Biochemist: The target is a DUF739 domain-containing protein from Eubacteriales: MNKQLLQSYIVKYDGNQKNLAEALGISLSRLNAKMNCYGGAEFTQSEMAFIKARYGLGDEEFNQIFFANLVS

The starting binder is a 122-residue nanobody, numbered sequentially along its chain: QVQLQESGGGLVQAGGSLRLSCAASGTIGRILMMGWYRQAPGKERELVASIERLGRILYADSVKGRFTISRDNAKNTVYLQMNSLKPEDTAVYYCAVFSRDDDDDDGISVYWGQGTQVTVSS

A model of the two together, with the target as the first chain:
Amino acid sequence: MNKQLLQSYIVKYDGNQKNLAEALGISLSRLNAKMNCYGGAEFTQSEMAFIKARYGLGDEEFNQIFFANLVS
Amino acid sequence: QVQLQESGGGLVQAGGSLRLSCAASGTIGRILMMGWYRQAPGKERELVASIERLGRILYADSVKGRFTISRDNAKNTVYLQMNSLKPEDTAVYYCAVFSRDDDDDDGISVYWGQGTQVTVSS
Repeated sequence: MNKQLLQSYIVKYDGNQKNLAEALGISLSRLNAKMNCYGGAEFTQSEMAFIKARYGLGDEEFNQIFFANLVS
Repeated sequence: QVQLQESGGGLVQAGGSLRLSCAASGTIGRILMMGWYRQAPGKERELVASIERLGRILYADSVKGRFTISRDNAKNTVYLQMNSLKPEDTAVYYCAVFSRDDDDDDGISVYWGQGTQVTVSS
């Protein structure tokens, strides 16, 4: 996951991580853990699809955020 | 288990209107977003419009000003009013529902309708 790129979209469309966390129905602390991979925290495929829809991402933008150069 | 029932598709002349409906039923958790996608032959499925639990609405640029998404929370139903239809709007339209279904689940479930054909003749 490209954290810097995701953060740029968060700032652009939500202004801050708190608003994205509220939209996802999780705590800001939980979102931050996923953003930073603390304790192995990761976004699920369904959460990634939600973010894709929320920000209107195309497939290329989506892959650059979540699957850049690494097919993981 | 969640089931989505789509209706309202069909054949219409250019400039005409259709209204799609999608009713979600079953064991639905907390709905976070409902939306409409479409897929024309030989093209990828694309987002048409979405409406989030808190009221945020997004439209694809190609449908802005012509399509209106709305919902009825009491019925768990999302609608797509499609006006000023063009032949390029021809596609299979899919309803999608994003929900947090299980309190021990760290993610969101996505449910898809079976699709309804919209055909716009010139």

Where does it sit?

Structural biologist: On a mostly helical surface. The target offers nonpolar side chains at Leu24, Ala49, Phe50 and Ala53, charges at Asp14, Arg30, Lys34, Glu47 and Arg54, and a loop from Gly25 to Ser27. Structures and outcomes alike come from computation, not from an assay.

Biochemist: In the binder's CDR3, Arg100 hydrogen-bonds to the backbone of target Leu24 and Gly25, while Ile108 lies against target Leu24, Ser46 and Glu47. Could R100N with I108L cost the binder some grip?

Structural biologist: No, the predicted grip tightens greatly, making this the best design so far. Asn100 keeps the bond to Gly25, and Leu108 trades Leu24 for target Phe50. Leucine may fit better against that aromatic ring, though neither substitution can take sole credit.

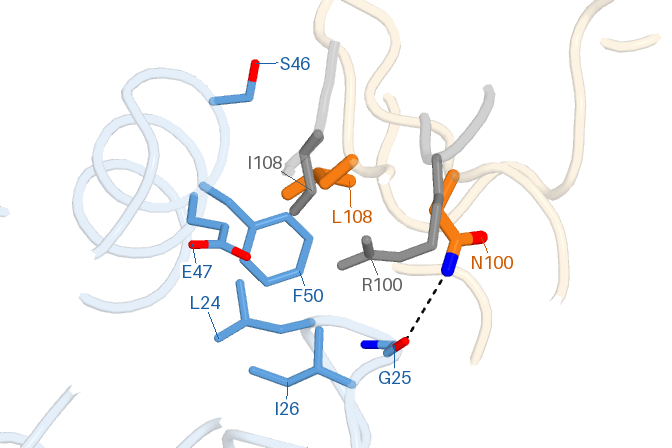
I108L and R100N near target Leu24, Gly25 and Phe50, with old side chains gray, new ones orange and target residues blue. In every panel, a dashed line is a polar contact in that particular model; only those that persist from model to model count as bonds in the text.

Biochemist: We build on that, then. CDR2's Arg56 forms a salt bridge with target Asp14 and leans on target Arg54, while CDR3's Val110 grazes target Ser46. Should R56V with V110T keep, gain or lose binding?

Structural biologist: It is expected to lose a great deal. Thr110 adds hydrogen bonds to Ser46, but Val56 has no lasting partner. Losing arginine's reach and charge probably outweighs the new bonds.

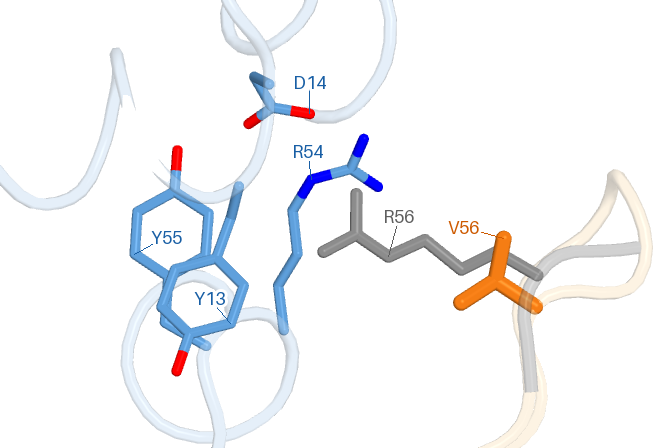
R56V beside target Asp14 and Arg54.

Biochemist: Met33 in CDR1 nestles against target Phe50, Ala53 and Arg54. Is binding diminished in the M33F mutant?

Structural biologist: Yes, predicted binding is much diminished. Phe33 keeps Phe50 and Ala53 but loses Arg54, and binder Leu58 leaves target Gly56. A rigid ring may fit poorly where flexible methionine can adapt.

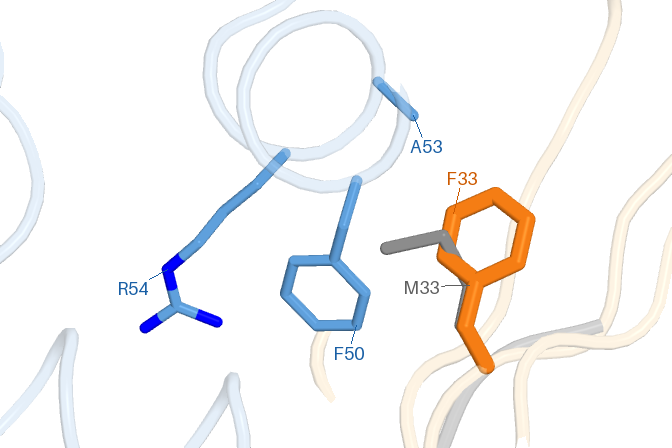
M33F with target Phe50, Ala53 and Arg54.

Biochemist: Binder Leu108 contacts target Ser46, Glu47 and Phe50, and its neighbor Ser109 just brushes Ser46. Does L108I with S109I reduce the hold?

Structural biologist: Yes, the modelled hold is reduced. Ile108 returns to target Leu24, giving up Phe50 and a backbone hydrogen bond to Ser46, while Ile109 remains marginal. This suggests that side-chain branching matters at 108.

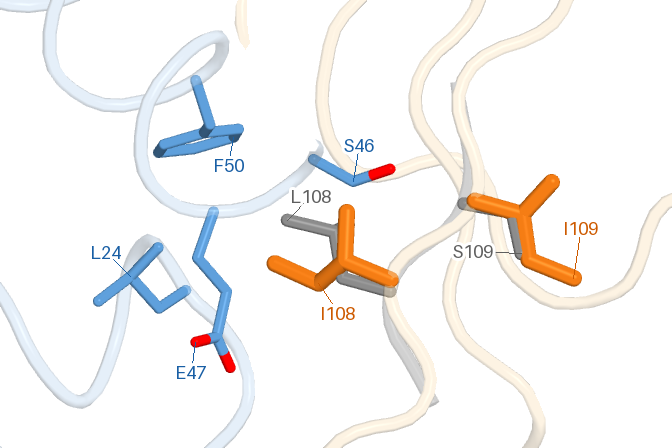
L108I and S109I with target Leu24, Ser46 and Phe50.

Biochemist: CDR3's Asp105 hydrogen-bonds to the side chain and backbone of target Ser27 and rests on target Arg30. Could D105E loosen the grip?

Structural biologist: No, the computed grip stays about the same. Glu105 retains Arg30 and one bond to Ser27 and touches target Ile26, while binder Leu54 meets target Glu22. The longer acid seems tolerated, but it is not carried forward.

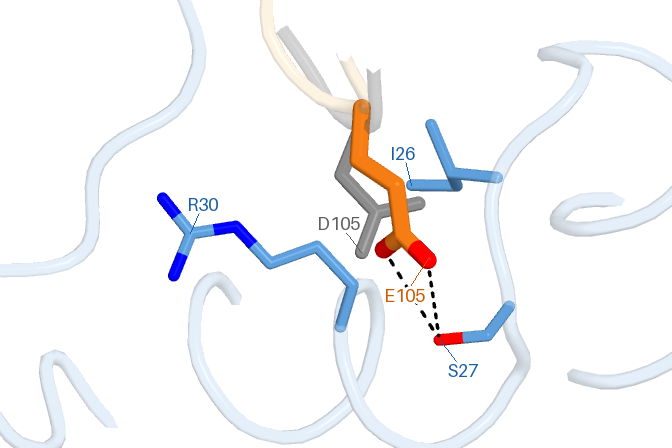
D105E beside target Ile26, Ser27 and Arg30.

Biochemist: Starting from the same binder aspartate, bonded to target Ser27, should D105V keep, gain or lose binding?

Structural biologist: It is predicted to keep about the same binding. Val105 touches only target Arg30, so the Ser27 bonds appear dispensable. Asp105 stays in the design.

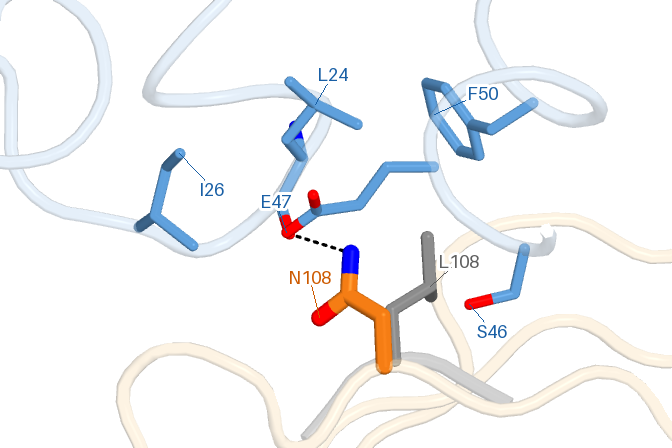
L108N, the substitution discussed next, near target Leu24, Ser46 and Phe50.

Biochemist: CDR2's Leu58 rests on target Gly56, and binder Leu108 on target Ser46, Glu47 and Phe50. Is binding diminished by L58V with L108N, the mutant that falls between D105E and D105V?

Structural biologist: Yes, predicted binding is diminished. The shorter Val58 only skims the surface. Asn108 hydrogen-bonds to the backbone of target Leu24 but leaves Phe50. Lost nonpolar contact at either position could be responsible.

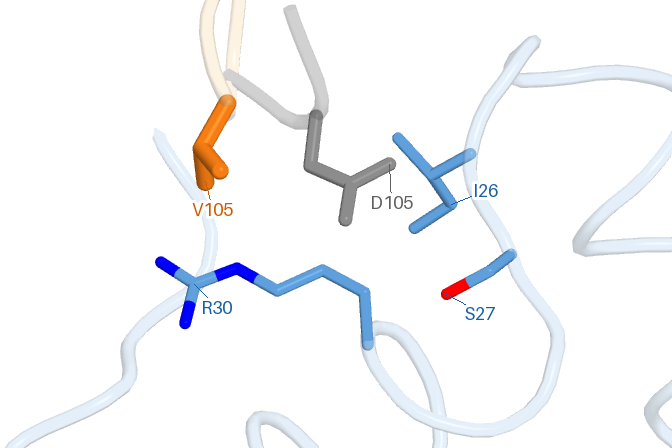
D105V beside target Ile26, Ser27 and Arg30.

Biochemist: Binder Val110 makes only glancing contact with target Ser46. Does V110L reduce the hold?

Structural biologist: No, the predicted hold becomes firmer. Leu110 hydrogen-bonds to Ser46 through its backbone, so the side chain may help indirectly, by settling the loop. V110L joins R100N and I108L in the best design so far.

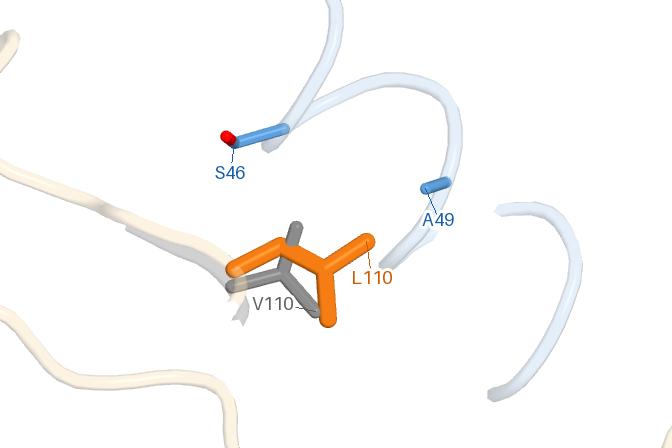
V110L with target Ser46 and Ala49.

Biochemist: In CDR1, Leu32 touches target Leu24, and Met33 touches target Phe50, Ala53 and Arg54. Could L32D with M33Y cost some grip?

Structural biologist: Yes, the computed grip loosens sharply. The mutant cannot be placed reliably on the target, so its contacts are unknown. A charge beside Leu24 and a bulky ring at 33 are both plausible causes.

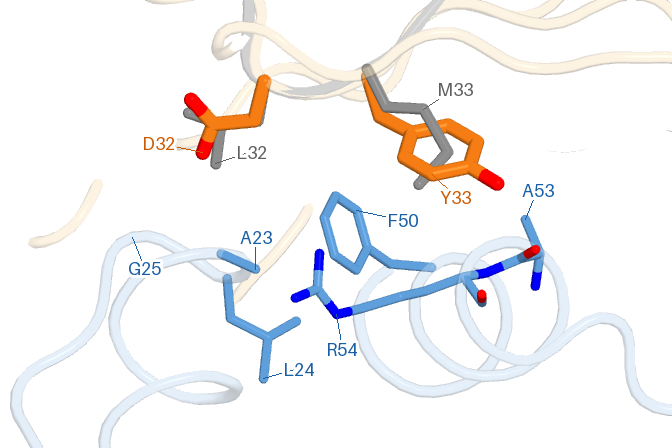
L32D and M33Y laid onto the earlier design's pose, near target Leu24, Phe50 and Arg54.

Biochemist: Binder Leu110 has that backbone bond to target Ser46. Should L110E keep, gain or lose binding?

Structural biologist: It is expected to lose binding. Glu110 still touches Ser46, but the hydrogen bond is gone. A charged side chain may seat this stretch of CDR3 less well than leucine.

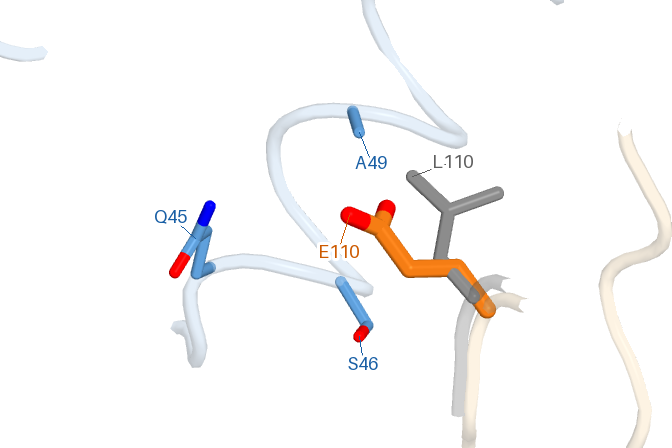
L110E with target Gln45, Ser46 and Ala49.

Biochemist: Binder Leu58 still meets target Gly56, and binder Leu108 target Ser46, Glu47 and Phe50. Is binding diminished by L58W with L108N?

Structural biologist: Yes, greatly, in the prediction. Trp58 scarcely reaches target Tyr13, and Asn108 exchanges its packing for hydrogen bonds to target Leu24 and Ser46. The binder shifts, pulling its Met33 off target Ala53 and Arg54. Bulk at 58 may compound the loss of leucine at 108.

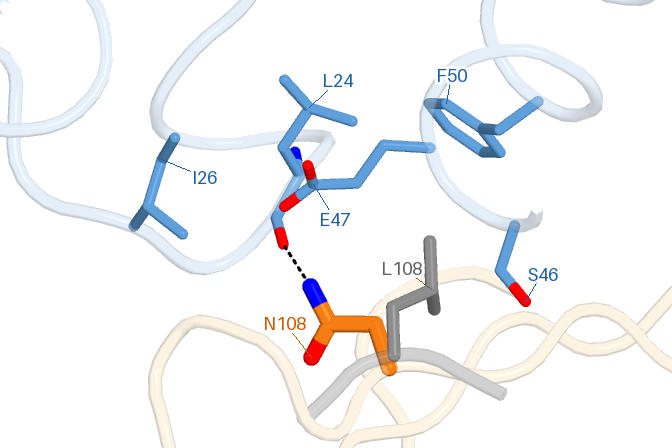
L108N near target Leu24, Ser46, Glu47 and Phe50.

Biochemist: Glu52 in CDR2 lies along target Arg54 and forms a salt bridge with it. Does E52I reduce the hold?

Structural biologist: Yes, the modelled hold is far weaker. Ile52 touches target Ala23 and Arg54 but cannot pair with the charge, and binder Arg56 loses its packing and hydrogen bond there. The acid probably both anchors Arg54 and lets the two arginines sit close together.

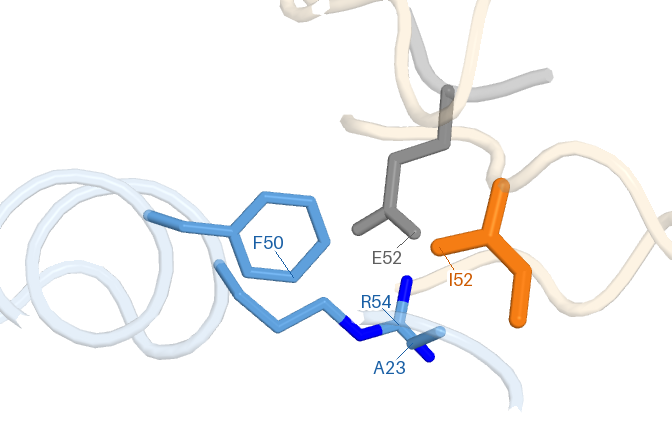
E52I with target Ala23, Phe50 and Arg54.

Biochemist: In CDR3, Asn100 now only brushes target Gly25. Asp106 forms salt bridges with target Arg30 and Lys34, close to the like charge of target Glu47. Could N100L with D106W cost some grip?

Structural biologist: Yes, the predicted grip loosens. Leu100 settles against Gly25, but Trp106 finds no stable contact. The missing salt bridges are the likelier cause, although the substitutions are not separated.

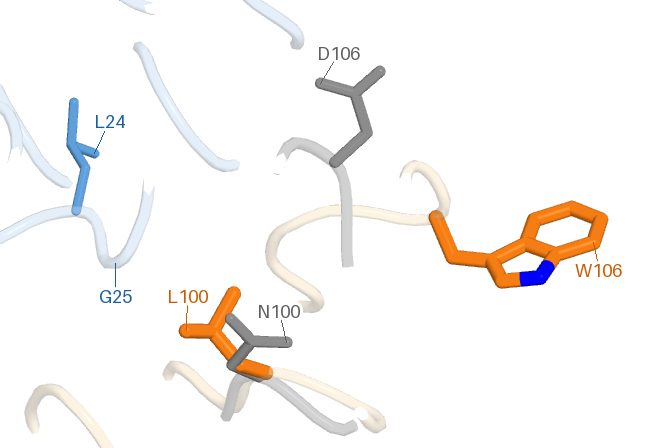
D106W and N100L near target Leu24 and Gly25, with the old binder laid onto the new pose.

Biochemist: CDR3's Phe98 sits against target Ala49 and Phe50. Should F98G keep, gain or lose binding?

Structural biologist: It is expected to lose heavily. Gly98 makes no lasting contact, the binder shifts, and its Leu32 and Met33 lose contacts, despite new ones elsewhere. The ring seems to support the surrounding nonpolar interface.

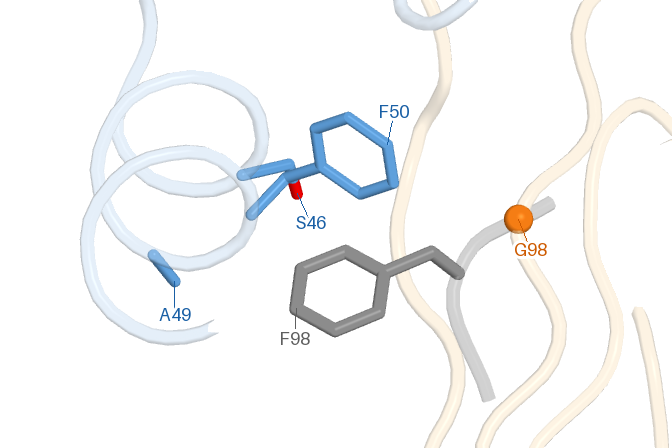
F98G with target Ser46, Ala49 and Phe50.

Biochemist: Binder Leu108 covers target Ser46, Glu47 and Phe50, while binder Leu110 bonds to Ser46. Is binding diminished by L108K with L110K?

Structural biologist: Yes, computed binding falls steeply. Lys108 has no steady partner, even with Glu47 available, and Lys110 rests on target Gln45 and Ser46. The binder moves, and its Met33 and framework Leu47 leave target Ala53. Two charges probably suit this partly nonpolar patch poorly.

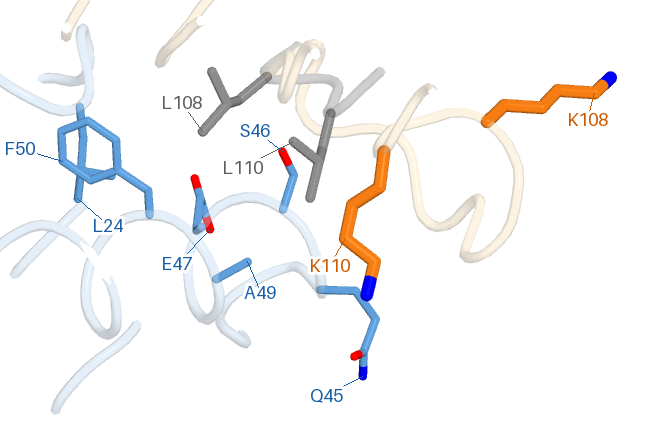
L108K and L110K near target Gln45, Ser46, Glu47 and Phe50.

Biochemist: Binder Asn100 has just its light touch on target Gly25. Does N100E reduce the hold?

Structural biologist: Yes, the predicted hold is reduced. Glu100 touches Gly25 just as lightly, so the contacts don't explain it. Another negative charge in an aspartate-rich loop might be unfavorable.

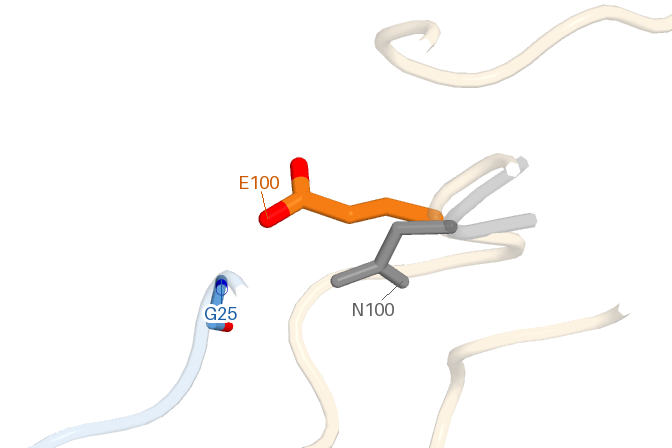
N100E beside target Gly25.

Biochemist: Take binder Leu108 alone, against target Ser46, Glu47 and Phe50. Could L108S cost some grip?

Structural biologist: Yes, the modelled grip loosens. Ser108 makes only a backbone hydrogen bond to Ser46, and binder Leu32 and Met33 lose contacts too. This single substitution suggests that leucine's packing helps keep CDR1 in place as well.

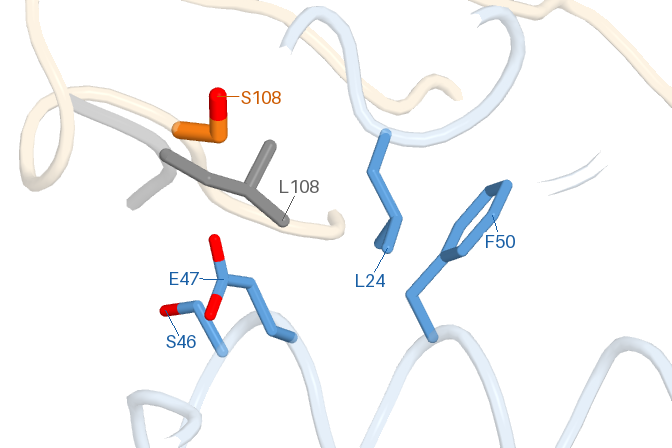
L108S with target Leu24, Ser46, Glu47 and Phe50.

Biochemist: Back to binder Glu52, paired with target Arg54. Should E52T keep, gain or lose binding?

Structural biologist: A large loss is predicted. Thr52 touches Arg54 without a salt bridge, and binder Arg56 again loses its packing and hydrogen bond there. Neither polar threonine nor nonpolar isoleucine replaces glutamate, which points to the charge.

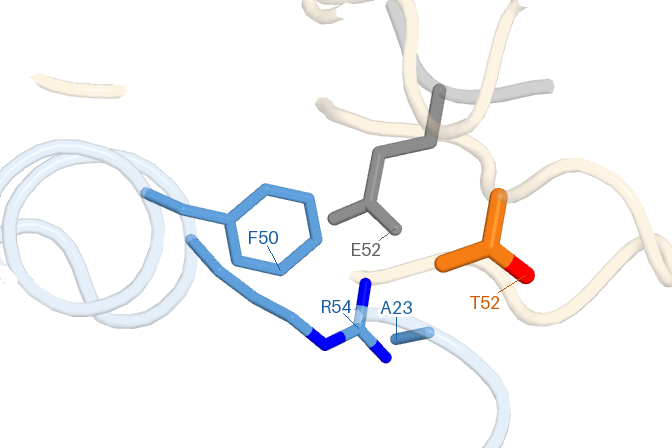
E52T with target Ala23, Phe50 and Arg54.

Biochemist: Binder Phe98 has its ring against target Ala49 and Phe50. Is binding diminished in the F98I mutant?

Structural biologist: Yes, predicted binding is much diminished. Ile98 touches both residues, so the contacts alone don't account for it. A broad aromatic face may fill this space better than a smaller, branched side chain.

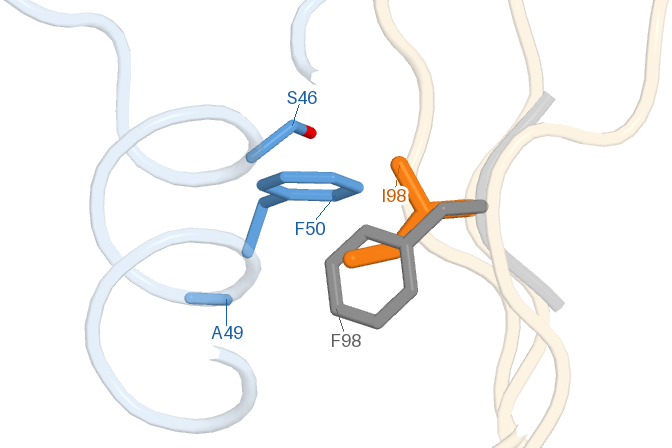
F98I with target Ser46, Ala49 and Phe50.

Biochemist: Which design is best overall?

Structural biologist: The one carrying R100N, I108L and V110L, which has a confidently modelled interface and is predicted to bind far better than the start: QVQLQESGGGLVQAGGSLRLSCAASGTIGRILMMGWYRQAPGKERELVASIERLGRILYADSVKGRFTISRDNAKNTVYLQMNSLKPEDTAVYYCAVFSNDDDDDDGLSLYWGQGTQVTVSS

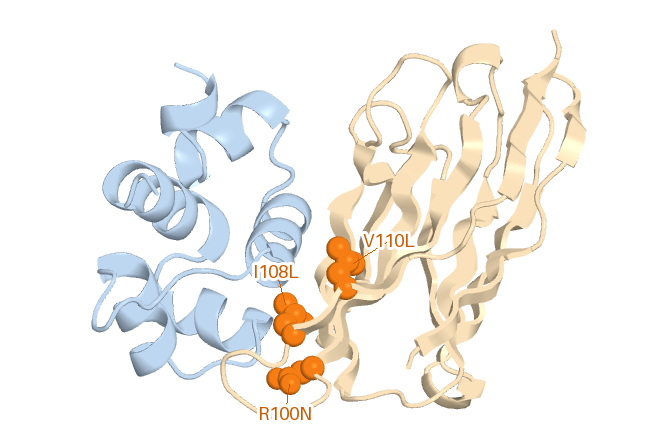
The final complex, with the target pale blue, the binder pale orange and the side chains changed by R100N, I108L and V110L as orange spheres.

Biochemist: So what does this target want from a binder?

Structural biologist: The predictions favor closely fitted nonpolar side chains around target Phe50: an aromatic ring at binder position 98, flexible methionine at 33 and leucine at 108. They also favor glutamate at 52 to pair with target Arg54, and leucine at 110, where the backbone bonds to target Ser46. Binder Arg56 and Asp106, with their salt bridges, look worth keeping, as do Leu32 and Leu58, although each is changed only alongside another residue. Binder position 105 is more forgiving, accepting glutamate or valine.

The predictions disfavor shrinking the side chain at 98, putting a ring at 33, removing the charge at 52, making 108 polar, or placing glutamate at 100 or 110. On this surface, an extra hydrogen bond seems a poor trade for well-fitted packing or a salt bridge.